# Designing a minibinder for a GNAT acetyltransferase

The target is an acetyltransferase (GNAT) family protein from Promicromonosporaceae.

Target sequence: MTATATLPAPTGPEGLTVDAVAWDDPVAAGLRAAQEAEMAMRYGGVDEAPAIDPRSIVVTLVARLDGRPVGSVAVRDVSGTDDRRGRGTTHPAATGEVKRLYVDGDARGRGVARRLMGELERSARQVGFRRFVLETGTAQPEAIALYEAIGYEPIESFGDHTGFEQQRCYGKRI

Starting binder sequence: DLLKEFFKGLGLTDEEAKVVMKLFEMMLKKFFNSSFDDDESFEDRWKKFLKKFLKKADAFLDYKKASKKSSSQ

Modelled complex:
Amino acid sequence: MTATATLPAPTGPEGLTVDAVAWDDPVAAGLRAAQEAEMAMRYGGVDEAPAIDPRSIVVTLVARLDGRPVGSVAVRDVSGTDDRRGRGTTHPAATGEVKRLYVDGDARGRGVARRLMGELERSARQVGFRRFVLETGTAQPEAIALYEAIGYEPIESFGDHTGFEQQRCYGKRI
Amino acid sequence: DLLKEFFKGLGLTDEEAKVVMKLFEMMLKKFFNSSFDDDESFEDRWKKFLKKFLKKADAFLDYKKASKKSSSQ
């Protein structure tokens, strides 16, 4: 077990790299399509969300194990936008919403998602974000366990999934 | 099943065809369950649906091709 002494470095399995890409990068888009296929297999095609405006995307990351793409995540800027809680409130300044965290099934349990989230937080912090929010499903206990382990806490539901009994929202000051 | 055989005729593996079929089914379900904007014709909505589906299927297949290259290297 080895750690650097100069700054917190992303940790993960050997051969794991994380790179920033455009939202419409073909590999990132392919991982999102794989996620959608998997969600359809697990949940029977539940309508998750309206289309994301690509111009709101701040960072998109792709993780690779030994050059093989295995996961992705993005964050969009929701600062000052309607939080869809039904009372006219908005998300605070400097708020990012984590979107489309996905790790391919063959790569799970190897620290990839934790590494992606750490790099996402680091990248967003560098451009001035101070908090992240996200939504996840109660049928995804491994995602909930991850978010709690890296310091996310439950928050009041927001977004287009308000009212879905099987959805949870989480937040973290980053 | 006829659509599945069509995709296999395009050179997809059984696994690829199954996944693409599931994506189509999921997106079709959403298309028919969506609230309609009264200002958009069914034909325009259908064309947009097909364009989105084909784009998503291409992205998935390109990802699977990239994933397979590590085994042949």
């Amino acid at each position: 077990m080895t750690a650097t002494a100069t700054l917190p470095a992303p940790t993960g399995p050997e051969g794991l790299t994380v790179d920033a890409v455009a939202w419409d990068d073909p590999v990132a888009a392919g991982l999102r399509a794989a996620q959608e296929a998997e969600m359809a297999m697990r949940y029977g095609g539940v309508d998750e969300a309206p289309a994301i405006d690509p111009r709101s995307i701040v960072v998109t990351l792709v993780a690779r194990l030994d050059g093989r793409p295995v996961g992705s995540v993005a964050v969009r800027d929701v600062s000052g936008t309607d939080d869809r809680r039904g009372r006219g409130t908005t998300h605070p300044a400097a708020t990012g919403e984590v979107k489309r965290l996905y790790v391919d099934g063959d790569a799970r349990g190897r620290g990839v998602a934790r590494r992606l989230m750490g790099e996402l937080e680091r990248s967003a912090r560098q451009v001035g974000f101070r908090r992240f929010v996200l939504e996840t499903g109660t049928a995804q206990p491994e995602a909930i366990a991850l978010y709690e382990a890296i310091g996310y806490e439950p928050i009041e539901s927001f977004g287009d999934h308000t009212g879905f009994e099987q959805q949870r929202c989480y937040g973290k000051r980053i | 099943d006829l659509l599945k055989e069509f995709f296999k005729g395009l050179g997809l593996t059984d696994e690829e065809a199954k996944v693409v079929m599931k994506l189509f089914e999921m997106m079709l379900k959403k298309f028919f369950n969506s609230s309609f904007d009264d200002d958009e014709s069914f034909e325009d909505r259908w064309k947009k649906f097909l364009k989105k589906f084909l784009k998503k299927a291409d992205a998935f297949l390109d990802y699977k091709k990239a994933s397979k290259k590590s085994s042949s290297q």

The structures and the effect of every substitution are inferred from computer predictions, not measured.

## M27A

What happens when M27A trims a methionine in the binder's second helix? The starting design has no reliable placement on the target, so Met27 has no contacts to assign. The variant ranks about the same, and the start remains the reference, the design to beat. Ala27 finds no consistent partner on the target.

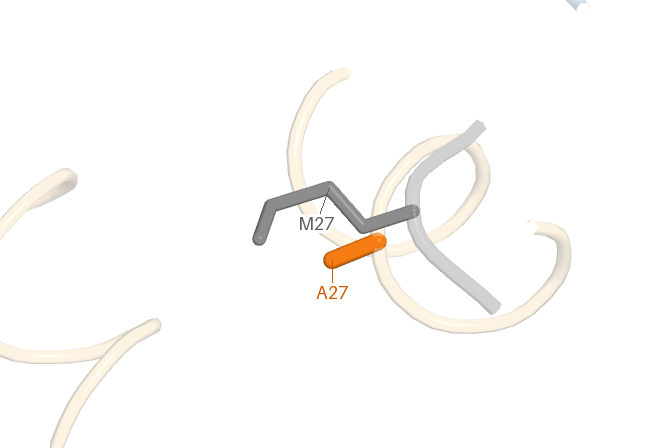
M27A, with the old side chain in gray and the new in orange; target residues, otherwise blue, are too distant to appear. The close-ups each come from a single predicted structure, whose polar contacts are dashed; the text follows the consensus of the predictions, so the two can differ.

## M26N

Does M26N, at the neighboring methionine, make a difference? Met26 likewise has no defined contacts. This variant is predicted to bind more tightly and becomes the reference. Asn26 rests against the target's Ala40, where a side chain shorter than methionine may fit more easily.

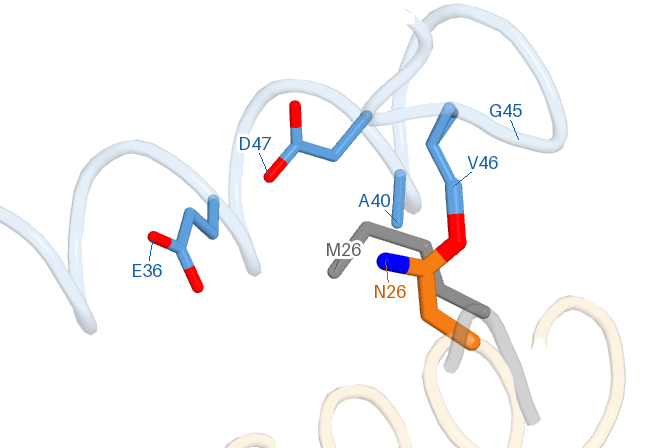
M26N beside target residues Glu36, Ala40, Gly45, Val46 and Asp47.

## K30H

One helical turn along, the binder's Lys30 only grazes the target's Asp47. How does K30H fare? Computed binding goes down, so lysine stays. The variant has no dependable position on the target, perhaps because a shorter, mostly neutral histidine is less attracted to this acidic loop.

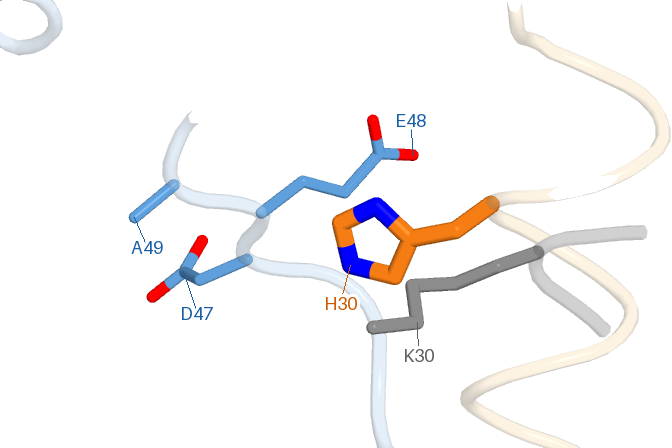
K30H near the target's Asp47, Glu48 and Ala49.

## N26I, N33K and S67A

What do N26I, N33K and S67A do together? In the binder's second helix, Asn26 touches target Ala40 and Asn33 has no regular partner; in the third, Ser67 lies against target Arg68.

The variant ranks better, and all three substitutions carry forward. Ile26 and Ala67 keep those partners, while Lys33 forms a salt bridge with target Asp47. Binder Lys29 loses its hydrogen bond to the backbone of target Gly44. The new charge pair or more hydrophobic packing could outweigh that loss, but no single substitution can take the credit.

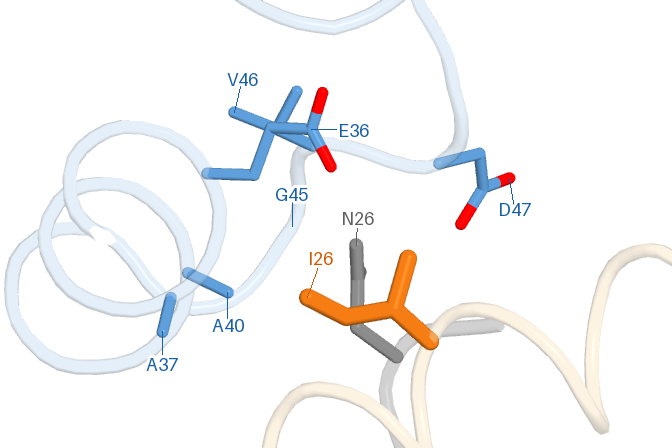
N26I among target residues Glu36, Ala37, Ala40, Gly45, Val46 and Asp47.

## K22M and F60L

The binder's Lys22, in helix two, lies across target Ala37, Ala40 and Met41, and its Phe60, in helix three, meets target Ala34. How do K22M and F60L affect this fit? The result is a far poorer predicted binder and is dropped. It has no clear docking position. Losing either the charge or the aromatic ring could be responsible.

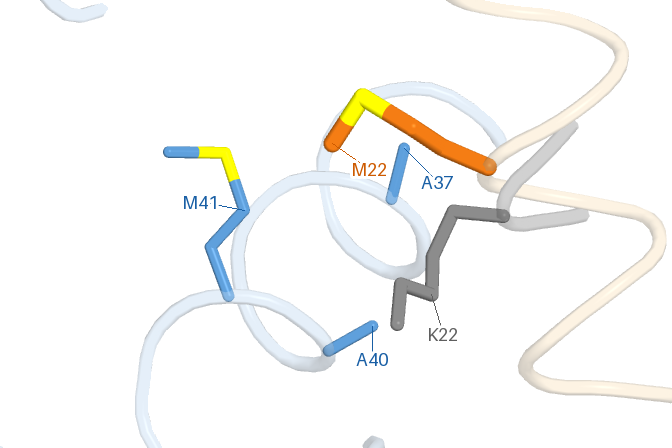
K22M with the target's Ala37, Ala40 and Met41.

## Y63R

Tyr63, in the binder's third helix, nestles against target Gly30, Leu31 and Pro69 and hydrogen-bonds to target Asp104. What does Y63R bring to this site? The variant is predicted to bind much more weakly, and tyrosine is retained. No trustworthy complex emerges. Arginine could in principle pair with aspartate, but its flexible, charged side chain probably cannot reproduce the ring's packing.

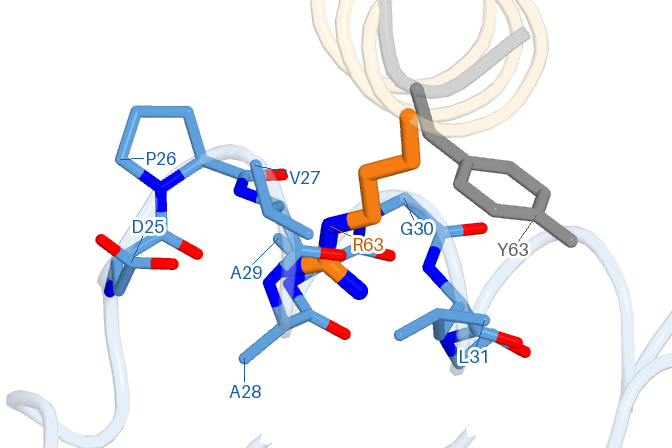
Y63R, laid onto the earlier design's pose, with target residues Asp25 through Arg32.

## K18D

Lys18, in the binder's second helix, leans on target Met41. What if K18D reverses its charge? Computed binding falls sharply, leaving the reference unchanged. The binder's placement becomes uncertain. Aspartate lacks the long hydrocarbon stem that lysine can lay against methionine, and its negative charge may also suit this acidic target poorly.

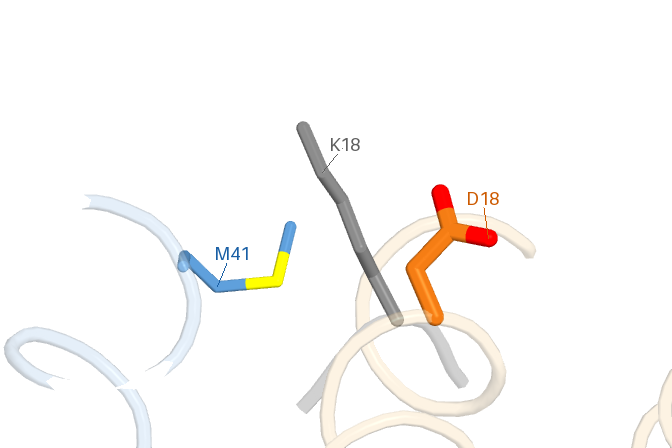
K18D next to the target's Met41.

## K30N and A67E

In the reference, binder Lys30 forms a salt bridge with target Glu48, and binder Ala67 touches target Arg68. How does the combination of K30N and A67E compare? It ranks far worse, and neither substitution is kept. Glutamate might have paired with the arginine, but no reliable arrangement appears. The lost salt bridge, crowding at binder position 67, or both could be the cause.

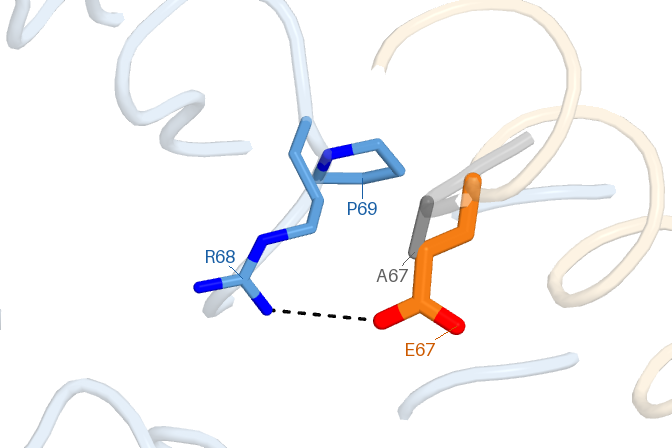
A67E beside the target's Arg68 and Pro69.

## S70A

Near the end of the binder's third helix, Ser70 contacts target Gly67 and Arg68 and hydrogen-bonds to the glycine's backbone. What follows when S70A removes its hydroxyl? The variant is expected to be a stronger binder and takes over as the reference. Ala70 still sits against both loop residues. The hydrogen bond may have offered little over bonding to water, and alanine generally favors a helix more than serine does.

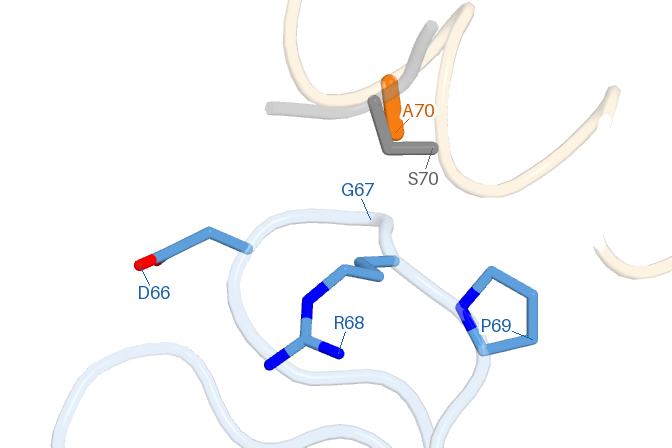
S70A with target residues Asp66, Gly67, Arg68 and Pro69.

## Y63V

Binder Tyr63 still touches target Gly30, Leu31 and Pro69 and bonds to Asp104. Does the site suit a compact hydrophobic residue, as in Y63V? Computed binding goes down steeply, so the substitution is discarded. The variant lacks a well-defined position on the target. Together with the arginine result, this suggests that tyrosine's shape, its hydroxyl or both matter here.

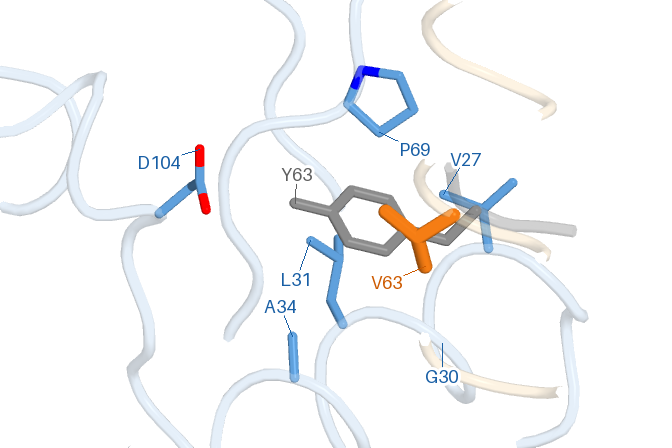
Y63V among the target's Val27, Gly30, Leu31, Ala34, Pro69 and Asp104.

## L23F

Leu23, in the binder's second helix, covers target Ala33 and Ala37. What does the larger side chain of L23F do? This variant is expected to be a much weaker binder, and leucine stays.

Phe23 contacts target Glu36 and Ala37, and its neighbors change partners. Binder Phe60 gains target Ala33 and Ala37, and binder Tyr63 gains target Ala34. Meanwhile, the binder's Lys22, Ile26 and Lys56 lose their packing against target Ala37, Glu36 and Ala33, respectively. The bulky ring seems to push the helices into a less favorable fit.

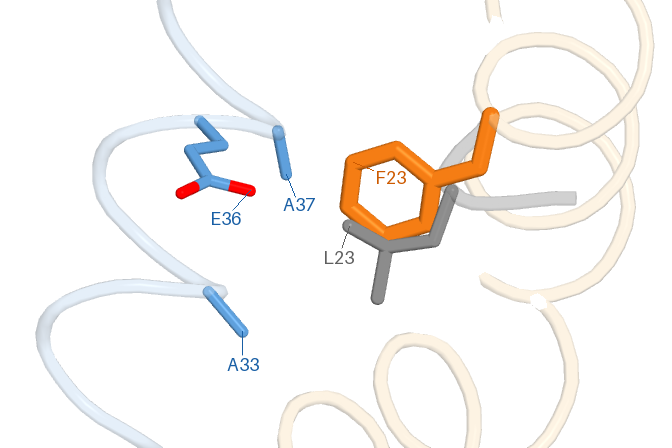
L23F facing target residues Ala33, Glu36 and Ala37.

## K22M

What does K22M do alone, replacing the binder lysine that spans target Ala37, Ala40 and Met41? It ranks worse and is not adopted. Met22 keeps the same partners, but binder Val19 loses target Ala37. Binder Ile26 and Lys30 now reach target Val46, and binder Lys33 gains a salt bridge to target Glu48.

These contacts do not readily explain the decline, though lysine's charge may help near an acidic surface. K22M therefore plausibly contributed to the earlier drop with F60L.

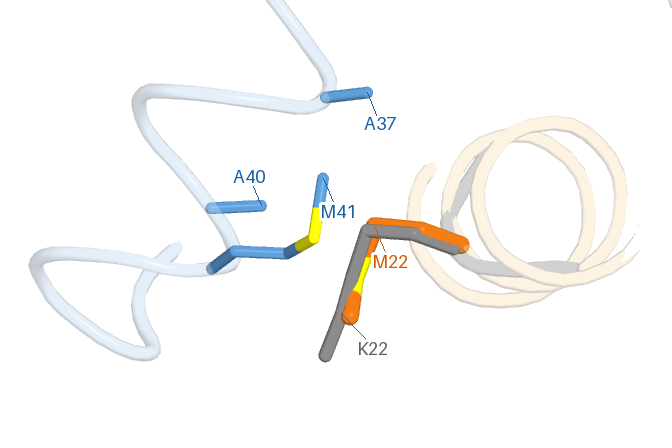
K22M against target residues Ala37, Ala40 and Met41.

## L2P and D62V

Leu2, in the binder's first helix, has no lasting target contact, while Asp62, in the third, just brushes target Pro26. What comes of pairing L2P with D62V? Computed binding goes up, and both enter the reference. Pro2 still has no regular partner, but Val62 now packs against target Pro26. A nonpolar side chain should suit that ring better than a carboxylate, although an effect of L2P cannot be excluded.

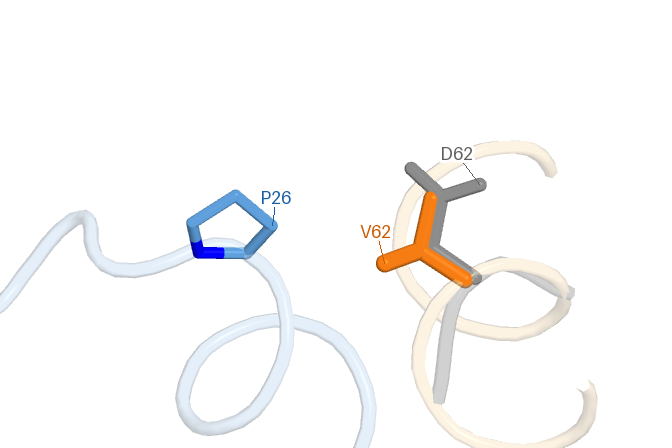
D62V beside the target's Pro26.

## Y63V alongside Val62

Binder Tyr63 now contacts target Ala34 as well as Gly30, Leu31, Pro69 and Asp104. How does Y63V behave in this setting? The variant is predicted to bind more weakly, so tyrosine remains.

The penalty is smaller than before, and the binder stays docked. Val63 touches target Val27, Gly30 and Leu31 but misses Ala34, Pro69 and Asp104, and binder Ala67 also loses target Pro69. The neighboring Val62 may cushion the change, yet valine appears too short to span the site.

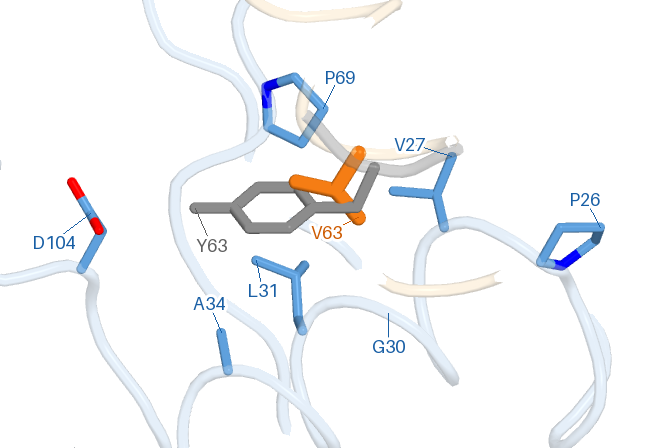
Y63V with target residues Pro26, Val27, Gly30, Leu31, Ala34, Pro69 and Asp104.

## D14E

Asp14, early in the binder's second helix, has no persistent target contact. Does lengthening it with D14E matter? Computed binding is essentially unchanged, and the reference stands. Glu14 also lacks a partner, although binder Tyr63 picks up target Val27. Keeping the same charge outside the interface probably disturbs little.

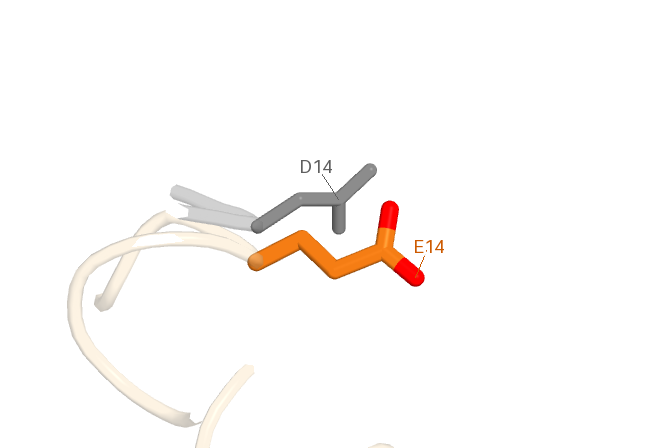
D14E, with no target residue near enough to be drawn.

## The resulting design

The best design carries L2P, M26I (by way of asparagine), N33K, D62V, S67A and S70A. It ranks far better than the start, and its interface is predicted with confidence.

Final binder sequence: DPLKEFFKGLGLTDEEAKVVMKLFEIMLKKFFKSSFDDDESFEDRWKKFLKKFLKKADAFLVYKKAAKKASSQ

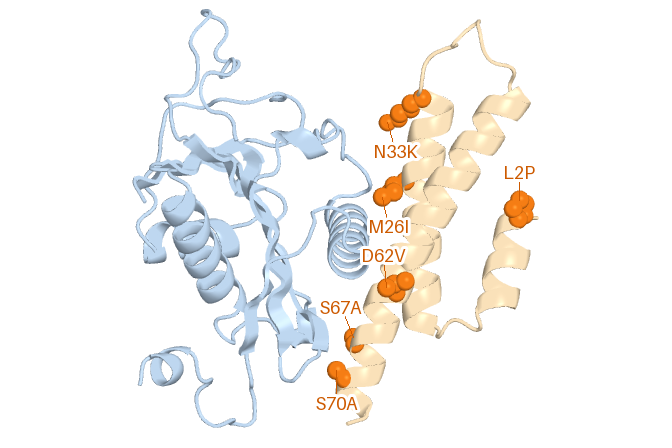
The whole final complex, with the target in pale blue, the binder in pale orange and side chains that differ from the start as orange spheres.

## What this target wants from a binder

The predictions favor two binder helices covering an alanine-rich target helix and the nearby Gly67 to Pro69 stretch. In the binder's second helix, Lys18, Lys22, Leu23 and Ile26 cover the target from Ala33 to Met41. Long, positively charged side chains are preferred at 18 and 22, and medium-sized aliphatic ones fit at 23 and 26. Lysines at 30 and 33 may complement the target's acidic loop, though neither salt bridge is among the final contacts.

In the third helix, the clearest preference is for Tyr63, which combines broad packing with a hydrogen bond to target Asp104. Binder Lys56 pairs with target Glu36, while the nonpolar Ala59, Phe60 and Val62 meet target Ala29, Ala34 and Pro26, respectively. Small alanines at binder positions 66, 67 and 70 lie along target Gly67 to Pro69.

The predictions disfavor arginine or valine at binder position 63, phenylalanine at 23, and giving up the lysines at 18, 22 or 30. F60L and A67E also merit caution, although each appears only in combination with another substitution.